The starting design is a 63-residue minibinder with two helices, set against a thioredoxin family protein from Aquibacillus.

Target sequence: MREINVTQFEQVANQSLVFIFVHTPFCGTCKLARKMLETLEEVNDNYHFLTLNGAIAPTLLQQLKIKSVPCLLIIANGQVEQKIYSFESVTNIYHHLQSFTR

Starting design: DDSEDEKIEIILEFFKIMDKAYLKYLEEREKNGDDDDDDEAFRDFEETIDELIKELVKLLKSL

Backbone model:
Amino acid sequence: MREINVTQFEQVANQSLVFIFVHTPFCGTCKLARKMLETLEEVNDNYHFLTLNGAIAPTLLQQLKIKSVPCLLIIANGQVEQKIYSFESVTNIYHHLQSFTR
Amino acid sequence: DDSEDEKIEIILEFFKIMDKAYLKYLEEREKNGDDDDDDEAFRDFEETIDELIKELVKLLKSL
Repeated sequence: MREINVTQFEQVANQSLVFIFVHTPFCGTCKLARKMLETLEEVNDNYHFLTLNGAIAPTLLQQLKIKSVPCLLIIANGQVEQKIYSFESVTNIYHHLQSFTR
Repeated sequence: DDSEDEKIEIILEFFKIMDKAYLKYLEEREKNGDDDDDDEAFRDFEETIDELIKELVKLLKSL
């Protein structure tokens, strides 16, 4: 997965569909969530996740109204369509993402 | 096409196994109560998932 900064976020958010994984340092649940998203990338070529370090982007997280990390942002045409905070099941994430990649 | 449905079923079967491995790791992490960046249990979990991914990808390519 490729990490982006705030400037790159502004550039990619205008795409028709983009997935952005928001994380912070010293976040144990973030490394589990990262592994689930990496699994999805390895299995299905239609999934490409970007990563954003929320610790260096507090203003952006406030603007996006991100309540906690880890968080998967689903952005379509410059609008946040969904924020996923639950990373307890790769099966559930896969089903959520299928509705956007069909 | 039955091939596409079969691939989805196989993917979901492997993901169920991975979900169980994830839950097992969470239980071990909770029991140990001492998590750091060099968590050996996480590395074992990660290796388990990577082997499952390799098997799944190989099987999907054979279909």

The binder's first helix lays F15 on a largely hydrophobic patch formed by the target's L40, V43, V90, T91 and Y94, with D19 hydrogen bonding nearby. Its second helix runs along the target helix that carries K31, K35, T39 and V43. All structures and outcomes here come from prediction, and none was measured at the bench.

## Variant 1: Y22->H

Binder Y22, which rests on the target's L32 and M36, becomes histidine. The predicted effect is neutral, so the starting design stays. Histidine keeps both contacts and adds target V90, while binder I11 loses V43. A smaller ring appears adequate here.

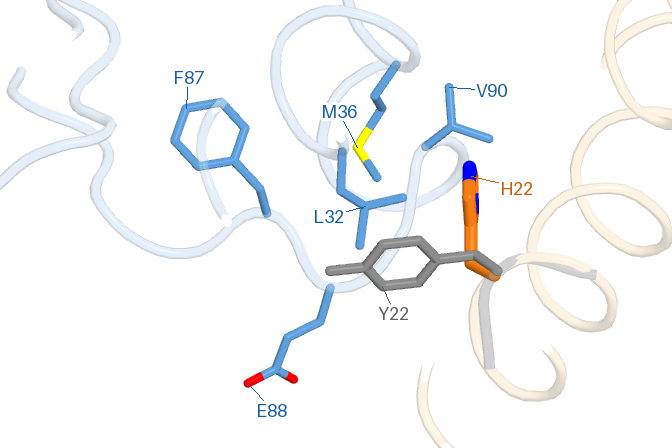
Y22->H near target L32, M36 and V90, with the old side chain gray, the new one orange and target residues blue. These views use one predicted model apiece and draw its polar contacts as dashes; some don't hold up in repeat predictions, and the text doesn't count them.

## Variant 2: E46->Q and L56->F

On the second helix, E46 lies against the target's K35 and L56 against its V43. The pair has a negative predicted effect and is dropped. Both new residues keep those partners, though binder I11 loses target Y94. Removing a negative charge beside lysine or adding bulk at 56 could be responsible.

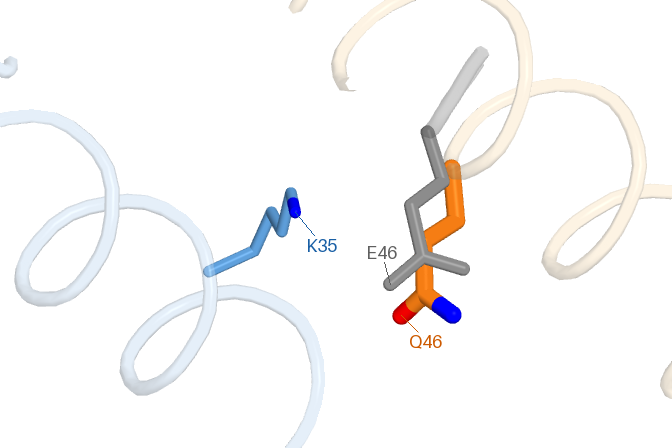
E46->Q beside target K35.

## Variant 3: I8->E and I11->T

Binder I8 only grazes the target's Y94, whereas I11 packs against V43 and Y94. The predicted effect is positive, and both mutations carry forward. E8 packs against Y94 and hydrogen bonds to it and target Q98, T11 merely brushes V43, and binder Y22 gains a hydrogen bond to target T39. Glutamate plausibly suits this polar rim, though neither mutation is tested alone.

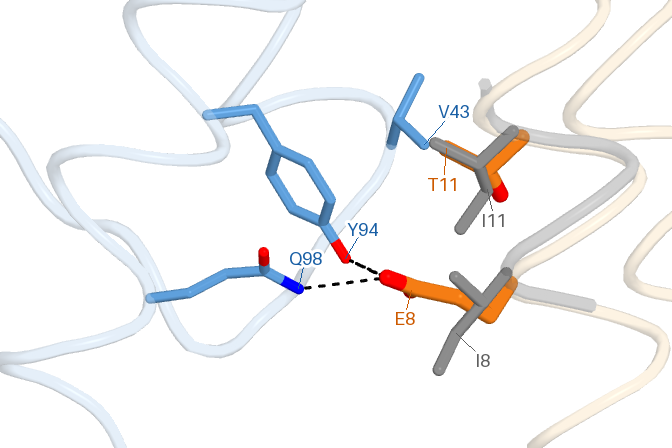
I8->E and I11->T with target V43, Y94 and Q98.

## Variant 4: F15->M and E46->D

F15 covers the target's hydrophobic patch, and E46 leans on target K35. Against the best design so far, the predicted effect is negative. M15 retains only V90 and Y94 of the patch, while D46 gains a salt bridge to K35. Lost packing may outweigh the new charge pair.

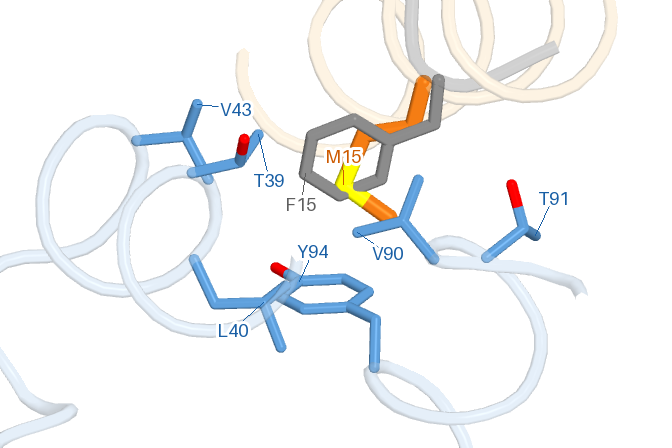
F15->M among target L40, V43, V90, T91 and Y94.

## Variant 5: F42->Q

The ring of binder F42 packs against the target's K31. Glutamine has a negative predicted effect. It hardly reaches K31, and binder D39 loses its salt bridge to that lysine. A broad ring probably supports the lysine's aliphatic stem better than a slim polar side chain does.

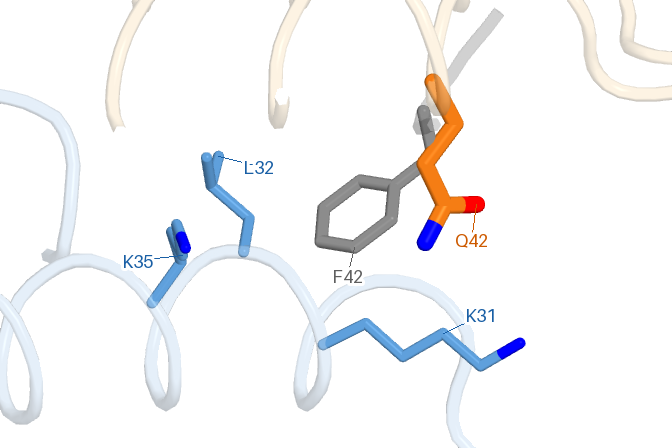
F42->Q near target K31, L32 and K35.

## Variant 6: F15->M and D39->L

This variant changes F15, on the hydrophobic patch, and binder D39, which pairs with target K31. The predicted effect is negative. Methionine keeps most of the patch this time, missing T91, but L39 cannot form the salt bridge. Either loss could matter, although both variants carrying M15 fall behind, hinting that the patch prefers a ring.

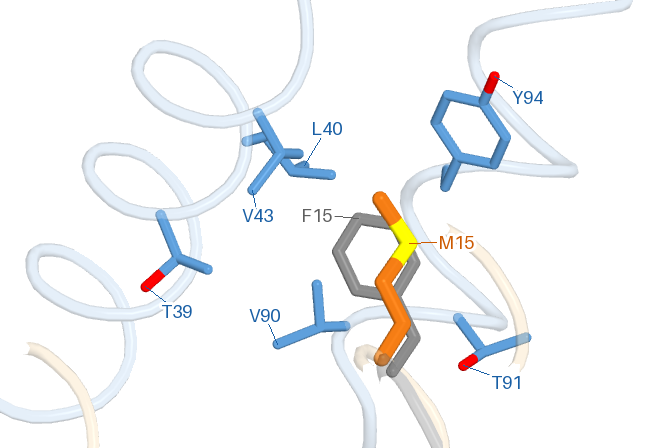
F15->M with target L40, V43, V90, T91 and Y94.

## Variant 7: F42->W and I53->A

Binder F42 touches target K31, and I53 sits on the target's T39 and E42. Together the mutations are predicted to be neutral, and neither is kept. Tryptophan spreads across K31, L32 and K35, while alanine makes only glancing contact. The binder's Y22 hydrogen bond and D39 salt bridge also disappear, so gains and losses may cancel.

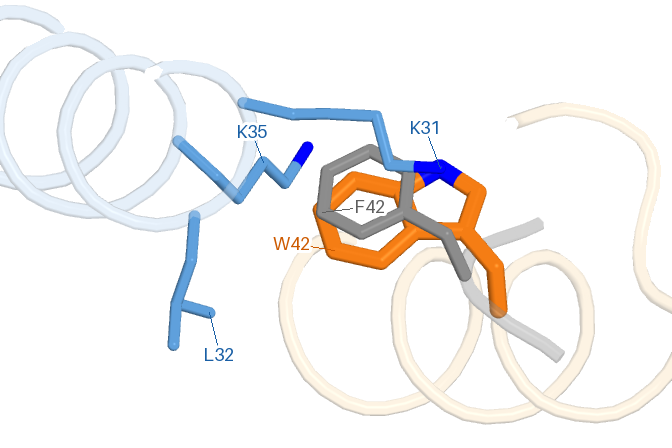
F42->W against target K31, L32 and K35.

## Variant 8: D19->T and E46->D

D19 hydrogen bonds to the target's S89 and T91 and to the backbone of V90, while E46 contacts target K35. The predicted effect is strongly negative. No reliable pose emerges, so there are no new contacts to read. D46 still allowed a pose in variant 4, which casts suspicion on losing the carboxylate at 19.

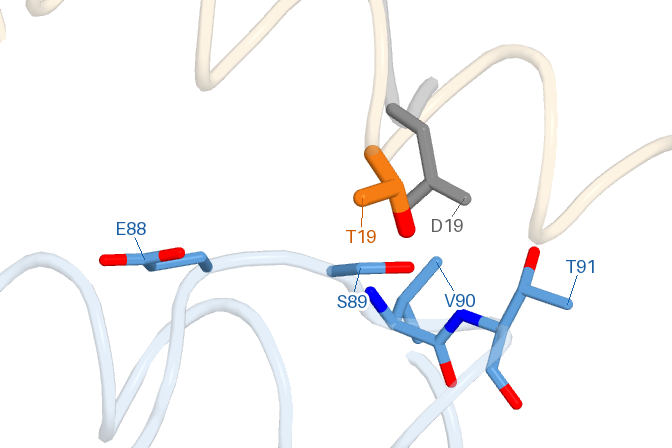
D19->T laid onto the earlier design's pose, near target S89, V90 and T91.

## Variant 9: V57->L

Binder V57 just brushes the target's E42. Leucine leaves the prediction essentially unchanged and is not adopted. It skims E42 and V43, apparently too far out for the extra carbon to count.

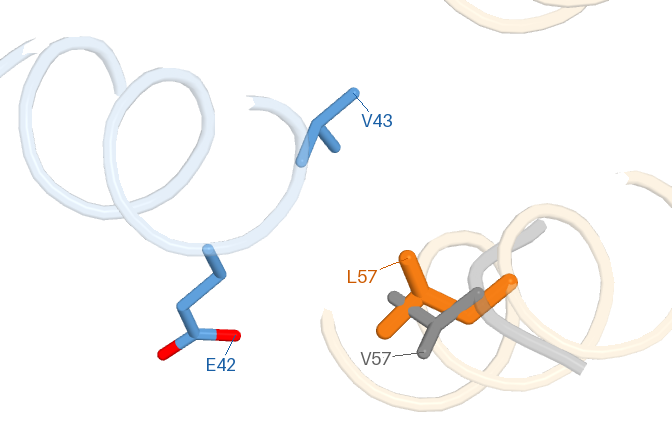
V57->L near target E42 and V43.

## Variant 10: Y22->I

In the best design so far, Y22 contacts the target's L32, M36 and V90 and hydrogen bonds to T39. Isoleucine has a positive predicted effect and is kept. It gives up T39 and V90, holds L32 and M36, and reaches target E88. Binder E8 also gains a salt bridge to target R102, and binder F14 and M18 add packing, although L12 loses target H95. A compact hydrophobic side chain may let the helix settle more snugly.

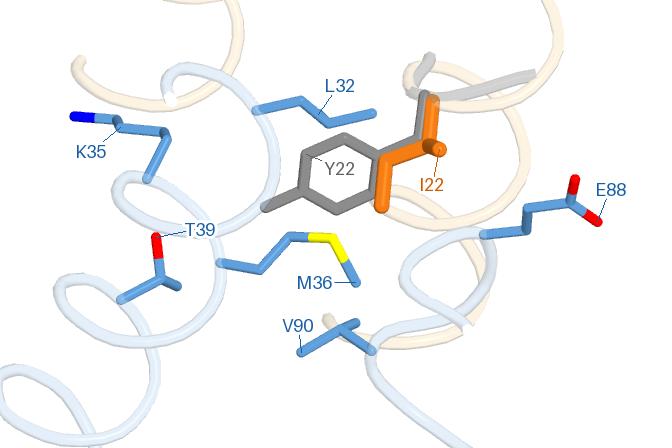
Y22->I among target L32, M36, T39, E88 and V90.

## Variant 11: L26->Q

Binder L26 lies against the target's L32 and E88. The predicted effect of glutamine is neutral, so leucine stays. Q26 still touches L32, but both it and binder I22 lose E88, and binder D50 approaches the like-charged target E42. The E88 packing seems dispensable.

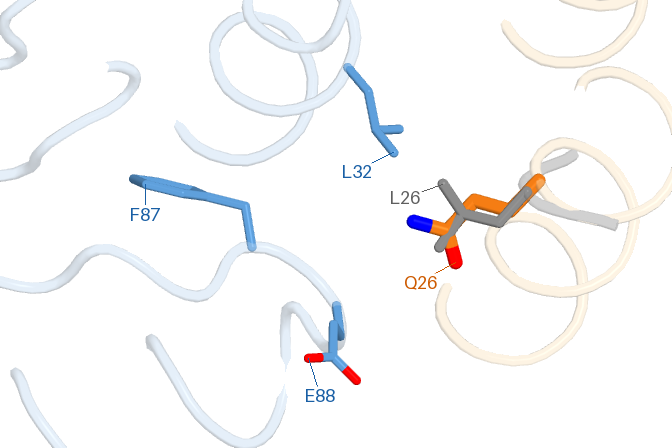
L26->Q near target L32, F87 and E88.

## Variant 12: D19->G and I49->S

D19 bonds to the target's S89, V90 and T91, and I49 packs along target K35. Here the predicted effect is strongly negative, with no dependable placement of the binder. Glycine removes the hydrogen-bonding side chain and tends to weaken helices, and serine offers less packing surface, so both could contribute.

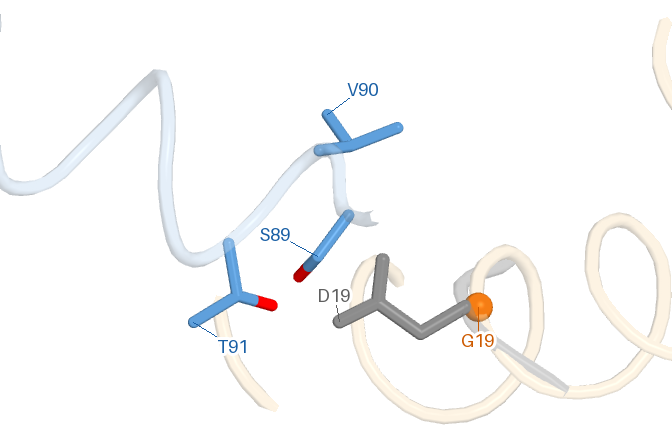
D19->G beside target S89, V90 and T91.

## Variant 13: M18->I and R29->A

Binder M18 spans the target's M36, T39 and V90, while binder R29 grazes target G28 and T29. The prediction hardly moves, and the pair is set aside. I18 keeps only V90, A29 has no stable partner, and binder F14 loses target T39. These contacts appear to contribute little.

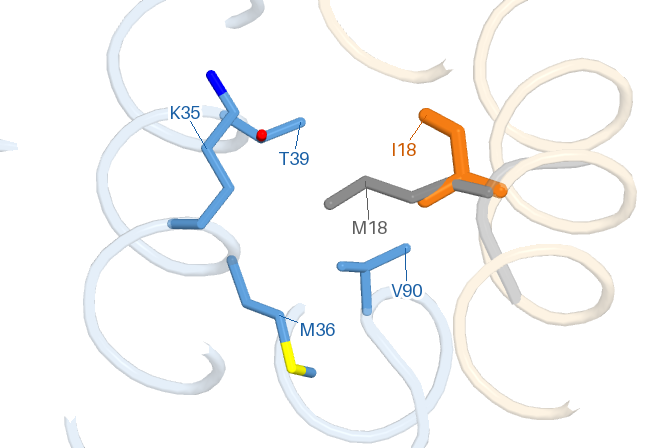
M18->I near target M36, T39 and V90.

## Variant 14: R29->K and F42->V

Binder R29 lightly touches the target's G28 and T29, and F42 now covers target K31 and L32. The pair's predicted effect is strongly negative. K29 hydrogen bonds to the G28 backbone, but V42 keeps only K31, and binder F14 and M18 lose packing. Since alanine was tolerated at 29, valine is the likelier cause, being small and a poor helix former.

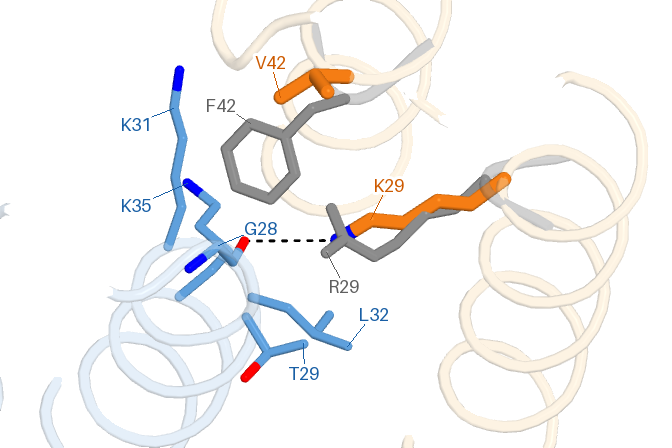
F42->V and R29->K with target G28, T29, K31 and L32.

## Variant 15: D1->N and F45->L

D1, at the binder's tip, has no steady partner, and F45 packs against target L32. The predicted effect is positive, and both mutations join the best design so far. N1 remains free and L45 scarcely touches L32. Binder D19 adds a hydrogen bond to the target's T91 backbone and L12 regains target H95, while binder F14 and M18 lose packing. The mutated residues' own contacts do not explain the gain.

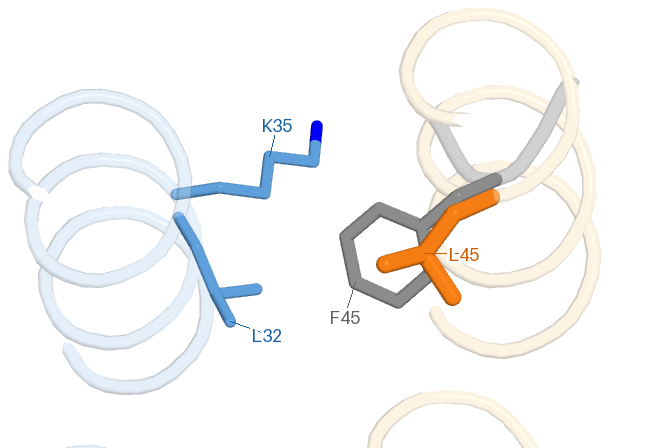
F45->L near target L32 and K35.

## Variant 16: M18->I and V57->R

Binder M18 now rests on target T39, and V57 skims the target's E42 and V43. The predicted effect is neutral, and neither mutation is retained. I18 switches to V90, binder I49 picks up T39, and R57 hydrogen bonds to the E42 backbone. That peripheral bond may be too exposed to add much.

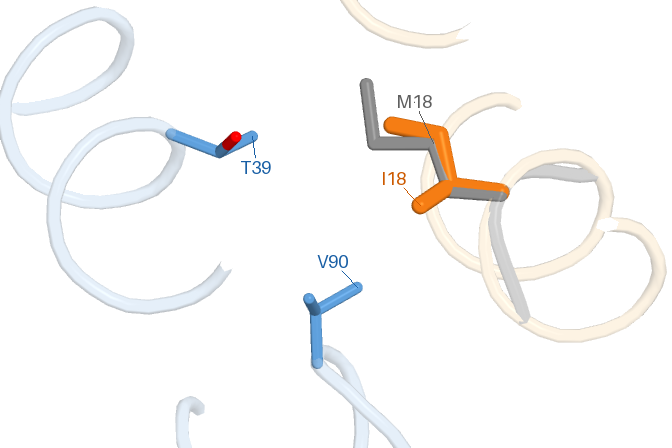
M18->I with target T39 and V90.

## Variant 17: M18->I and S62->A

The mutation at M18, which touches target T39, is paired with one at S62, which has no lasting target contact. No real change is predicted, so the best design so far stands. I18 again meets target V90, binder I49 gains T39, and A62 stays unengaged. Position 18 seems to accept either hydrophobic residue.

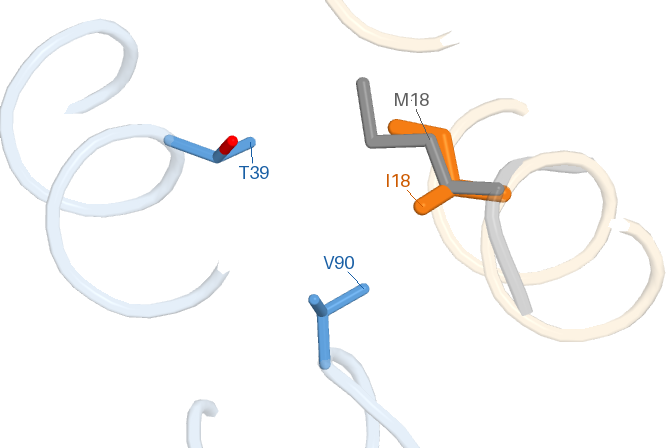
M18->I beside target T39 and V90.

## Variant 18: D50->A and K58->R

Binder D50 forms a salt bridge with target K35, while K58 has no regular partner. The predicted effect is negative. Neither new residue engages the target steadily. Because the change at 58 preserves charge, the lost salt bridge is the more probable explanation.

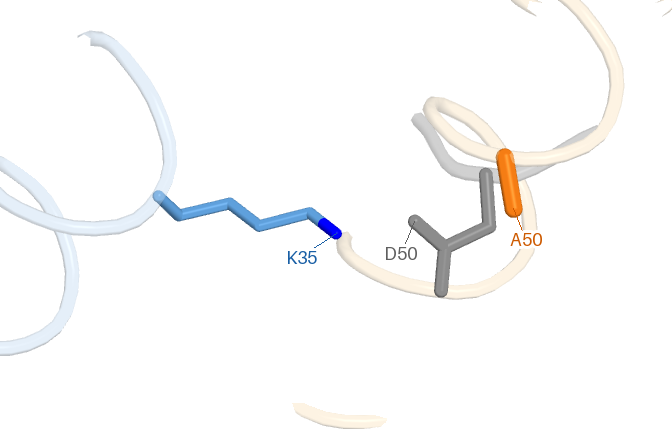
D50->A near target K35.

## Variant 19: D19->I and F42->L

D19 hydrogen bonds to the target's S89, V90 and T91, and F42 lies on target K31 and L32. The predicted effect is strongly negative, and the binder finds no convincing pose. Isoleucine cannot replace those hydrogen bonds, and leucine covers less than a ring. Every replacement of D19 loses the pose, though each comes with a second mutation.

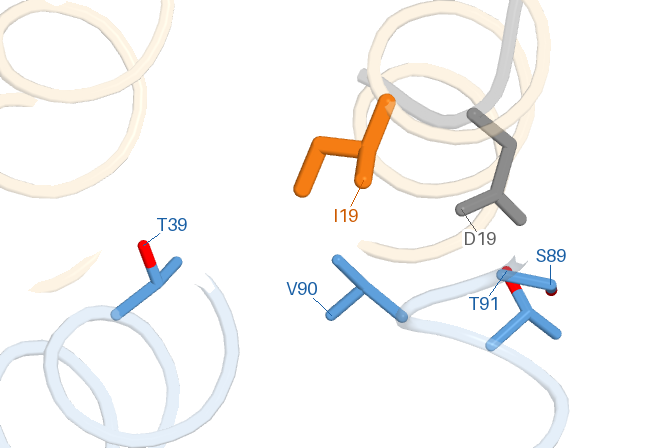
D19->I laid onto the earlier design's pose, near target S89, V90 and T91.

## The final design

The best design overall is variant 15, carrying D1->N, I8->E, I11->T, Y22->I and F45->L. It is predicted to be far better than the start, with a confidently modelled interface.

Final design: NDSEDEKEEITLEFFKIMDKAILKYLEEREKNGDDDDDDEAFRDLEETIDELIKELVKLLKSL

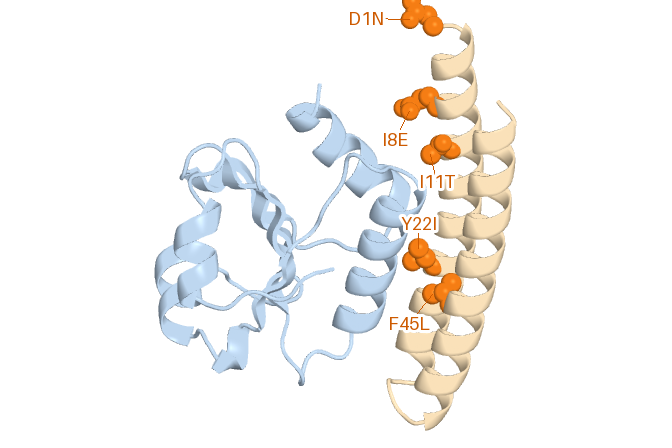
The final complex, with the target pale blue, the binder pale orange and side chains that differ from the start as orange spheres.

## What this target wants

The predictions favor a binder with phenylalanine at 15, covering the target's L40, V43, V90, T91 and Y94, and aspartate at 19, hydrogen bonding to the S89 to T91 stretch. Isoleucine at 22 suits target L32 and M36, and is the only gain traced to a single mutation. Glutamate at 8, introduced with threonine at 11, complements the target's Y94, Q98 and R102.

On the second helix, they favor an aromatic ring at 42 over target K31 and L32, with acidic residues facing the target's lysines: D38 and D39 for K31, and D50 for K35. Binder positions 18, 26 and 57 look more forgiving.

The changes to avoid, judging largely from paired mutations, are replacing D19, trading F15 for methionine, putting a smaller, nonaromatic side chain at 42, and stripping the acidic residues that face K31 and K35.